# Mutating a minibinder against a blue copper protein

The target is a blue (type 1) copper domain-containing protein from a Deltaproteobacteria bacterium. The binding site is made of surface loops, and the binder is a helical miniprotein of 73 residues.

Target sequence: MKNILLALVLTQIACSEKETEEGTCGTTHTVTTTDDSSDMESYMDFSPEDLTIAVGDCVNFVMSSTHNAVEVSQETYDSLGSTALDGGFEVGYGETQEIYFGEAGMHYYVCQPHAGGEMIGTITVE

Starting binder: SKKLKFRNSKQAIKFIKQISELYEKGEAPLPDIQYIILLARYPIEKDPEYREEFEELLRQAEEYEREYLARSQ

Co-folded model of the target and the binder:
């Protein structure tokens, strides 16, 4: 038997779901709160107040027991209101939550009890 | 970032009143009440035009603090 059949081995790369990019932040940025109620300049701010991140980055919101972070419309932000945006993010009092930002755009958020005192923030994703 | 916090007595009064409305049910955390007391005292020293209004707001905030602490037993 002199006939050797050469089998073509086509290794089809299986589409295994490598979700590393979907479940993995690029850079994680941190937003904290100021919490010294005995100091007029060190209570009820987000730090940083305005943040610019890249598409695919995350923000880790670290809220103290006196502050929350609730996404709002630009109109609500501009008027120092506190009405939550339907489908927006919410980080509760004393919570730590990492949020992924996969699309370019603007996000506006407030501390609901303190929005009238300008405890407000922005995330710019670009 | 630099943010002006109540360099105007009128803005401070508006905020204190908004906070008071949110907390009339006795649900305000103690740090917020203490911060209102701080704010009410500061304009008294800096703006004599609003002195009487801030003295009344301070009296109200201190009464709230006493009642809050009594309930927290």
């Amino acid at each position: 038997m002199k006939n050797i059949l050469l089998a073509l081995v086509l290794t089809q790369i299986a589409c295994s779901e490598k979700e590393t990019e979907e479940g993995t932040c690029g850079t994680t940025h941190t937003v904290t709160t100021t919490d010294d109620s005995s100091d007029m300049e060190s209570y009820m701010d987000f730090s940083p107040e305005d943040l610019t991140i890249a598409v695919g980055d995350c923000v880790n919101f670290v809220m103290s027991s006196t502050h929350n972070a609730v996404e709002v419309s630009q109109e609500t932000y501009d008027s120092l209101g506190s009405t939550a945006l339907d489908g927006g993010f919410e980080v509760g009092y004393g919570e730590t939550q990492e949020i992924y930002f996969g699309e370019a755009g603007m996000h506006y958020y407030v501390c609901q009890p303190h929005a009238g005192g300008e405890m407000i923030g922005t995330i710019t994703v670009e | 970032s630099k943010k002006l916090k109540f360099r105007n007595s009128k803005q401070a009064i508006k905020f204190i009143k908004q906070i008071s409305e949110l907390y009339e049910k006795g649900e305000a955390p103690l740090p917020d009440i203490q911060y209102i007391i701080l704010l009410a005292r500061y304009p008294i020293e800096k703006d004599p035009e609003y002195r009487e209004e801030f003295e009344e707001l301070l009296r109200q905030a201190e009464e709230y603090e006493r009642e809050y602490l009594a309930r927290s037993q």

Every structure and change in binding here is computed, not measured.

At the start, the binder's first two helices lie against the target's Pro113–Gly117 loop and Met44–Asp45, while the third rests mainly on its Ser37–Met44 stretch. Each variant mutates the best binder so far, the incumbent, and is compared with it.

## Phe6Asn/Pro31Ile

Gain, loss or no change from Phe6Asn/Pro31Ile? A predicted loss. Binder Phe6 had rested on the target's Gly117, and Pro31 on its Tyr43 and Thr66. The variant has no reliable bound arrangement, and neither mutation can be blamed alone.

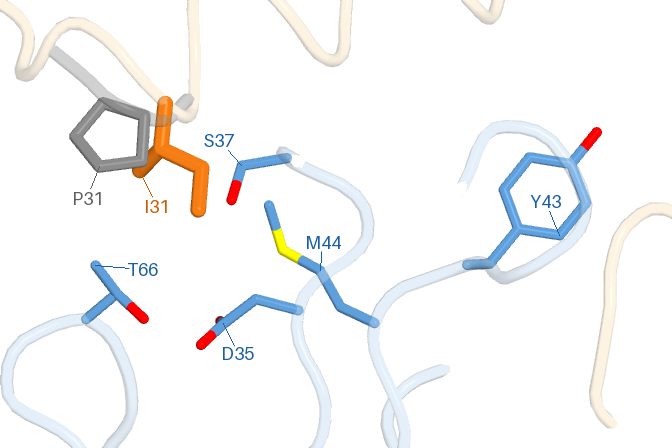
Pro31Ile near target Tyr43, Met44 and Thr66, with the old side chain gray, the new one orange and target residues blue. Only one of the repeated predictions is pictured each time, with dashes for its possible hydrogen bonds; the text counts only contacts that most of the models share.

## Lys3Tyr/Gln18Glu

Is Lys3Tyr/Gln18Glu positive, negative or null for affinity? Strongly positive, by prediction. Binder position 3 has no lasting target contact before or after, and position 18 still only grazes the target's Gly116. Elsewhere, binder Arg7 gains a salt bridge to target Glu118, while binder Tyr35 leaves target Ser37. The mutated residues' contacts do not explain the gain or apportion it. Both mutations carry forward.

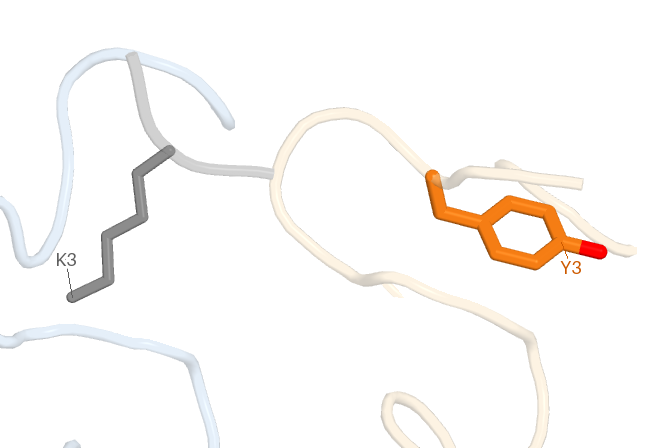
Lys3Tyr, with the old binder superimposed on the new pose and no target residue near enough to draw.

## Lys5Tyr

What does Lys5Tyr do to affinity? It lowers predicted affinity sharply. Binder Lys5 had a salt bridge to the target's Asp45 and a hydrogen bond to its Met44 backbone. Tyrosine merely brushes target Glu118, and binder Arg7 loses its bridge there. In this setting, the ring seems to offer little for the polar links surrendered.

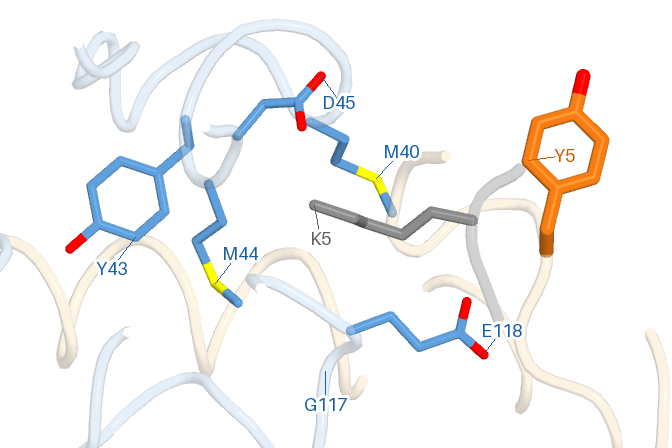
Lys5Tyr near target Met44, Asp45 and Glu118.

## Gln11Arg

How does Gln11Arg change affinity? It probably raises it. A hydrogen bond to the target's Glu118 becomes a salt bridge, replacing the one from binder Arg7, and a positive charge plausibly suits this acidic partner. Binder Lys2 now touches target Asp45, and binder Lys5 bonds to the target's Glu118 backbone, though helix 3 loses some packing. This becomes the incumbent.

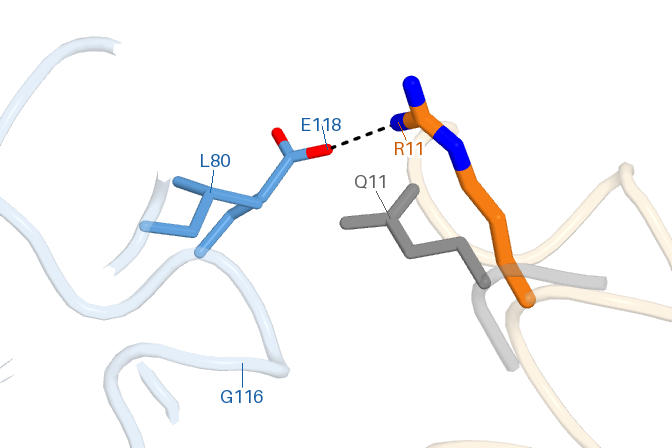
Gln11Arg near target Leu80, Gly116 and Glu118.

## Phe6Lys

Would Phe6Lys bind better or worse than the incumbent? Worse, in the prediction. Phenylalanine covered the target's Gly117, whereas lysine finds no stable partner and the binder shifts. Glycine leaves backbone exposed, which a nonpolar side chain probably covers better than a charged one.

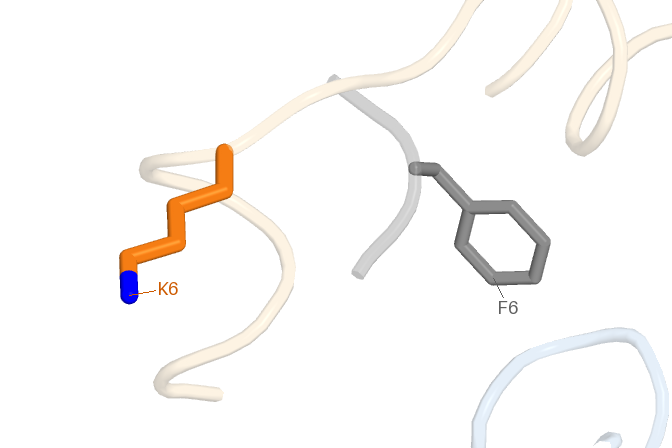
Phe6Lys, with the old binder overlaid on the new pose and no target residue within drawing range.

## Ile19Val/Leu39Val

Where does Ile19Val/Leu39Val stand against the incumbent? Behind it in modelled binding. Binder position 19 loses its light touch on the target's Pro113 and His114, and binder Leu22 also leaves Pro113. Val39 still meets target Met40. Shorter side chains may fill the interface less well, but their effects are not separated here.

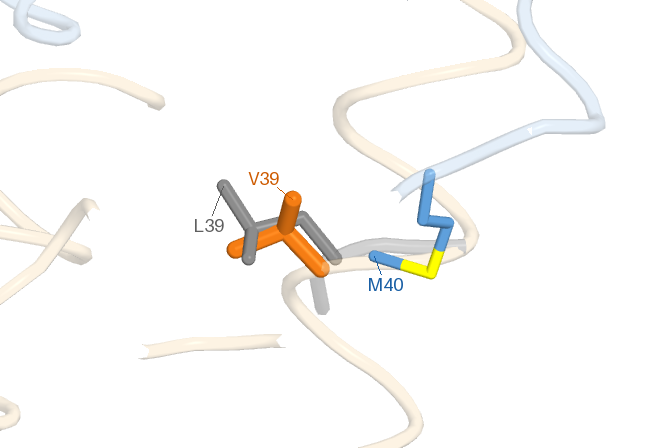
Leu39Val beside target Met40.

## Phe6Met

Does Phe6Met bring a gain, a loss or no change? Essentially no predicted change. Methionine lies on the target's Gly117 as phenylalanine did, suggesting that nonpolar bulk matters more than aromaticity. The incumbent keeps Phe6.

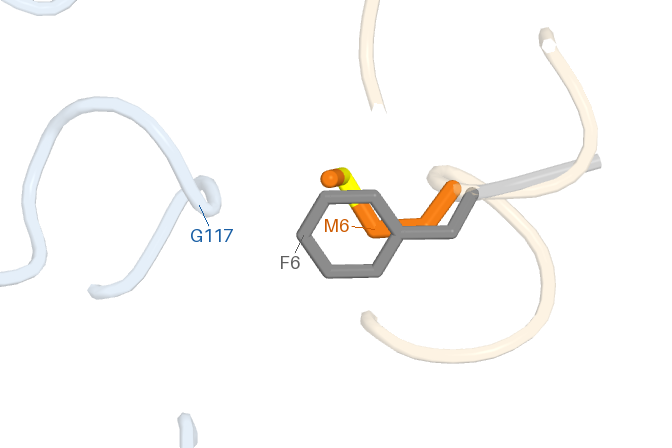
Phe6Met beside target Gly117.

## Lys5Tyr with Arg11 present

Should we rate Lys5Tyr positive, negative or null in this background? Positive, the model suggests. The outgoing lysine now contacts the target's Glu118 and has no Asp45 bridge to lose. Tyrosine nestles against target Leu80, Gly117 and Glu118 and hydrogen-bonds to the Gly116 backbone. Binder Ser1 and Lys2 gain bonds to target Glu41, although binder Arg11 loses its salt bridge.

The same mutation that hurt before apparently has less to give up and a better seat. Tyr5 joins the incumbent.

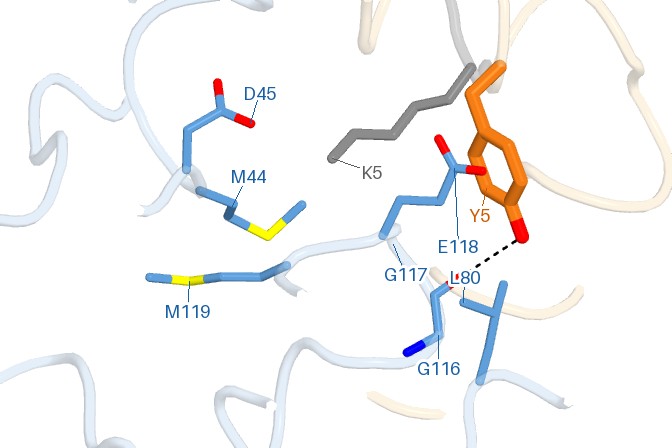
Lys5Tyr near target Leu80, Gly116, Gly117 and Glu118.

## Phe15Trp/Glu18Lys

What does Phe15Trp/Glu18Lys do to affinity? Computed affinity falls steeply. Tryptophan keeps phenylalanine's target partners, Met44, His114, Gly116 and Gly117, while Lys18 loses the faint Gly116 contact. The binder's first two residues release target Glu41. The larger ring, the charge reversal or both could be responsible.

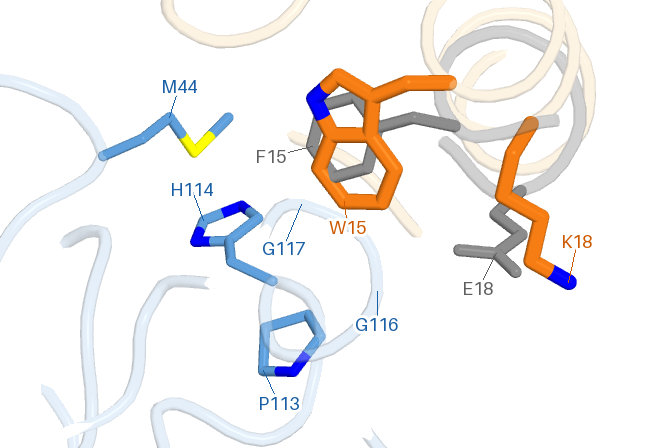
Phe15Trp/Glu18Lys near target Met44, His114, Gly116 and Gly117.

## Lys2Leu

How does Lys2Leu change affinity? It probably lowers it greatly. In the incumbent, binder Lys2 lies along the target's Met40 and Met44, forms a salt bridge with Asp45, and hydrogen-bonds to the backbones of Met44, Gly117 and Glu118. Leucine touches Met44 and Asp45 but has no amino group to tie the two target loops together, which likely explains the loss.

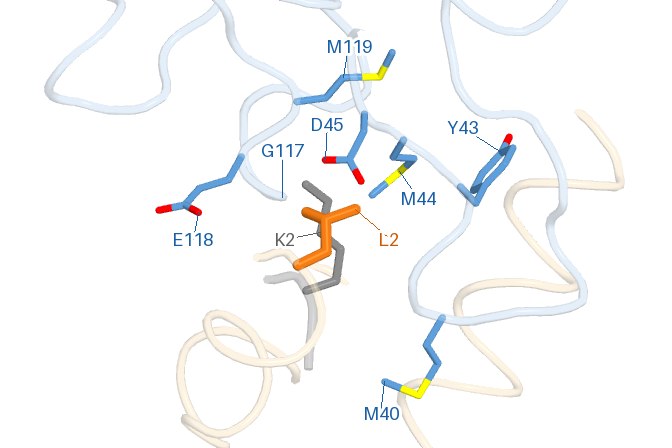
Lys2Leu among target Met40, Met44, Asp45 and Glu118.

## Ile19Thr

Would Ile19Thr bind better or worse? It is expected to bind worse. Isoleucine only skims the target's Pro113 and His114, and the smaller, more polar threonine loses that contact. As with valine, reduced bulk may matter, perhaps also within the binder's own core.

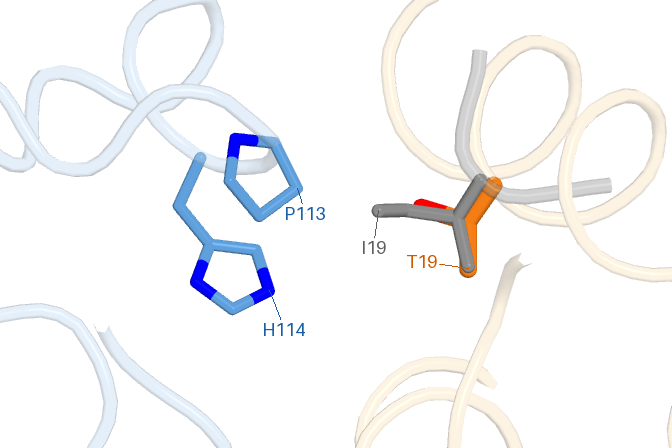
Ile19Thr near target Pro113 and His114.

## Tyr42Phe

Where does Tyr42Phe stand relative to the incumbent? Far behind in predicted binding. Tyrosine rested against the target's Met40, and phenylalanine does not stay there. Binder Pro31 also loses target Tyr43 and Thr66, though new contacts form elsewhere. The hydroxyl seems important, but no hydrogen bond to the target explains why.

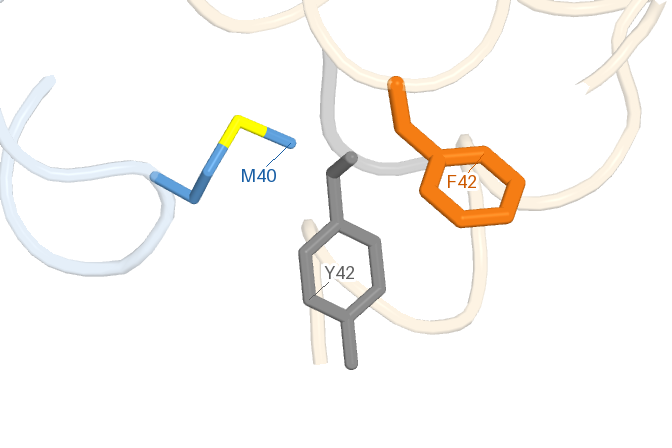
Tyr42Phe near target Met40.

## Leu38Lys/Leu39Gln

Gain, loss or no change from Leu38Lys/Leu39Gln? A large computed loss. Both leucines covered the target's Met40, with Leu38 also touching its Asp39, and the variant yields no dependable pose. Polar replacements plausibly suit methionine's greasy side chain poorly, though their shares of the loss are unknown.

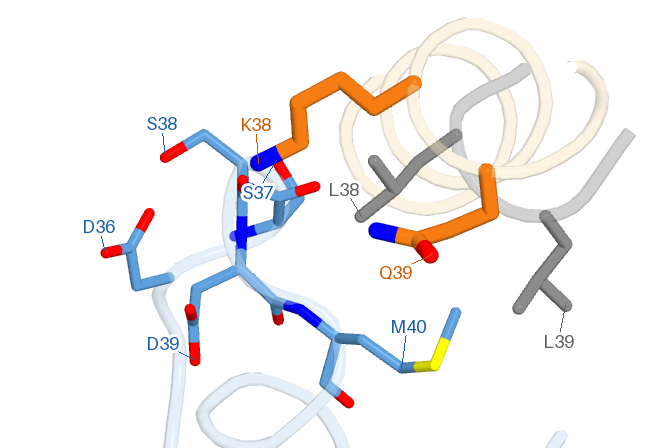
Leu38Lys/Leu39Gln, superimposed on the earlier design's pose, near target Ser38, Asp39 and Met40.

## Lys2Glu

Is Lys2Glu positive, negative or null? Strongly negative, most likely. Lysine's whole network gives way to glancing contact with the target's Gly117 and Glu118, and binder Ser1 and Tyr3 lose their bonds to target Glu41. Like leucine, glutamate lacks the amino group, and it also brings negative charge to an acidic patch.

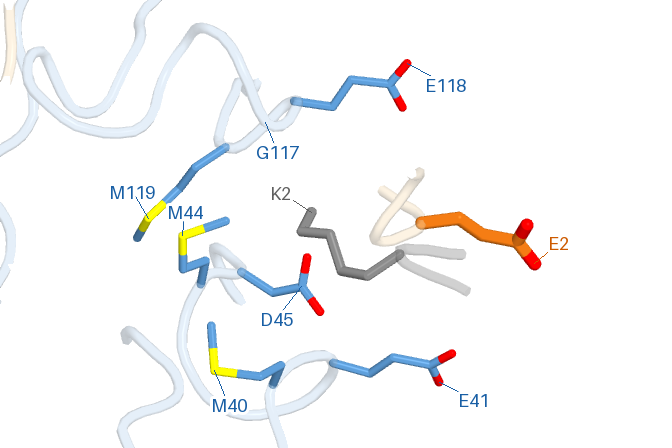
Lys2Glu near target Glu41, Asp45, Gly117 and Glu118.

## Tyr3Lys

What does Tyr3Lys do to affinity? It lowers the prediction substantially. By now, binder Tyr3 lies on the target's Met40 and bonds through its backbone to target Glu41. Lysine gains a salt bridge to target Asp45, but the pose moves and binder Ser1 and Lys2 let go of Glu41. The new charge pair apparently cannot repay that disruption.

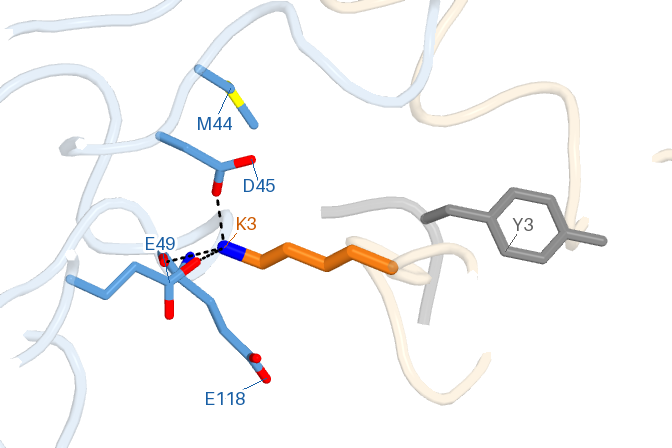
Tyr3Lys, with the old binder overlaid on the new pose, near target Met44, Asp45 and Glu118.

## Tyr35Phe

How does Tyr35Phe change affinity? It probably cuts it severely. The ring still sits against the target's Met40, Tyr43 and Met44, but loses Ser37 and the hydrogen bond to the Met40 backbone. Binder Tyr42 also slips off Met40. The hydroxyl likely helps fix helix 3 against this loop.

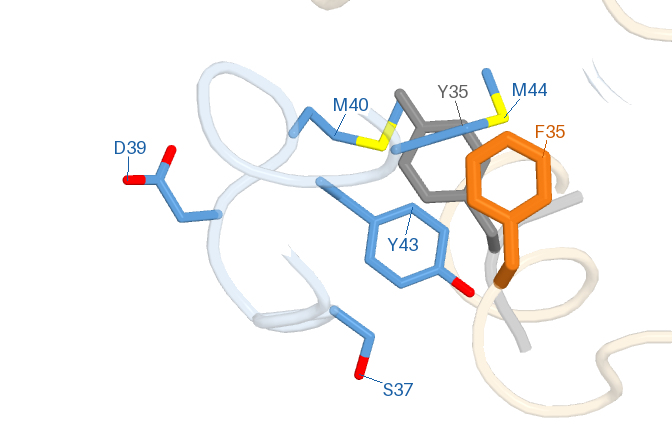
Tyr35Phe among target Ser37, Met40, Tyr43 and Met44.

## Tyr5Phe

Would Tyr5Phe bind better or worse? Neither: predicted binding is about the same. The hydrogen bond to the target's Gly116 backbone disappears, while packing on its Leu80, Gly117 and Glu118 remains. Here the ring appears to do the work. The incumbent retains Tyr5.

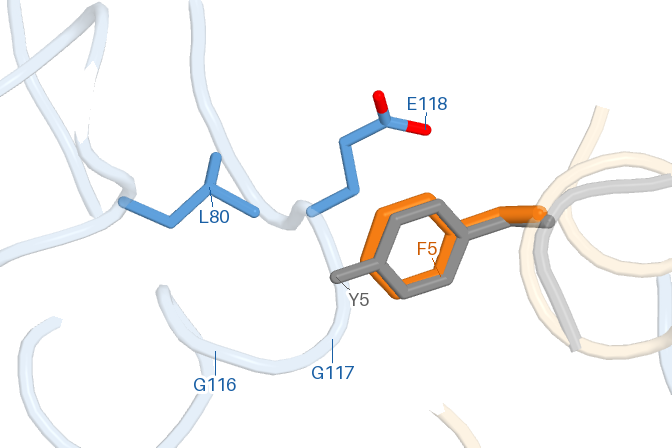
Tyr5Phe near target Leu80, Gly116, Gly117 and Glu118.

## Phe6Lys with Tyr5 present

Where does Phe6Lys stand in this background? Behind the incumbent, as modelled. Phenylalanine now covers the target's Met44 as well as Gly117, while lysine only grazes its Glu41. Binder Arg11 regains its bridge to target Glu118, but the first two binder residues lose Glu41. Again, nonpolar cover seems preferable.

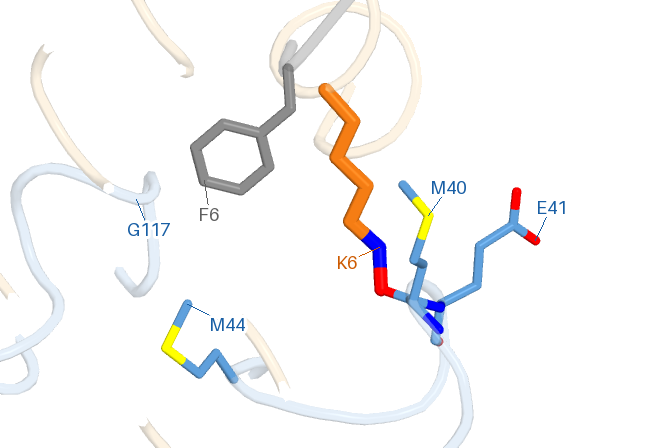
Phe6Lys near target Glu41, Met44 and Gly117.

## What this target wants

The best design carries Lys3Tyr/Lys5Tyr/Gln11Arg/Gln18Glu. It has a confidently modelled interface and is predicted to bind far better than the start.

Final binder: SKYLYFRNSKRAIKFIKEISELYEKGEAPLPDIQYIILLARYPIEKDPEYREEFEELLRQAEEYEREYLARSQ

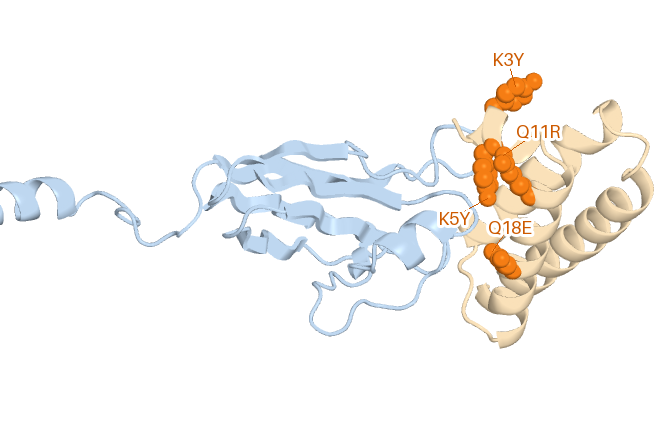
The final complex, with the target pale blue, the binder pale orange and side chains changed from the start as orange spheres.

The predictions favor lysine at binder position 2, linking the target's Asp45 to nearby backbone groups. They favor nonpolar cover around the target's methionines and glycines: Tyr3 on Met40, phenylalanine or methionine at position 6, and tyrosine or phenylalanine at position 5, though the ring there helped only once that lysine had left Asp45. Arg11 helped when introduced, but its salt bridge does not persist.

On helix 3, they favor keeping the hydroxyls of Tyr35 and Tyr42 and, on paired evidence only, the leucines at 38 and 39. Binder Phe15 and Asp32 both contact target His114, although neither was mutated alone.

In these models, the changes to avoid are leucine or glutamate at binder position 2, lysine at 3 or 6, a smaller residue at 19, and Phe15Trp combined with Glu18Lys. Even on this acidic surface, added positive charge is disfavored where it displaces good packing.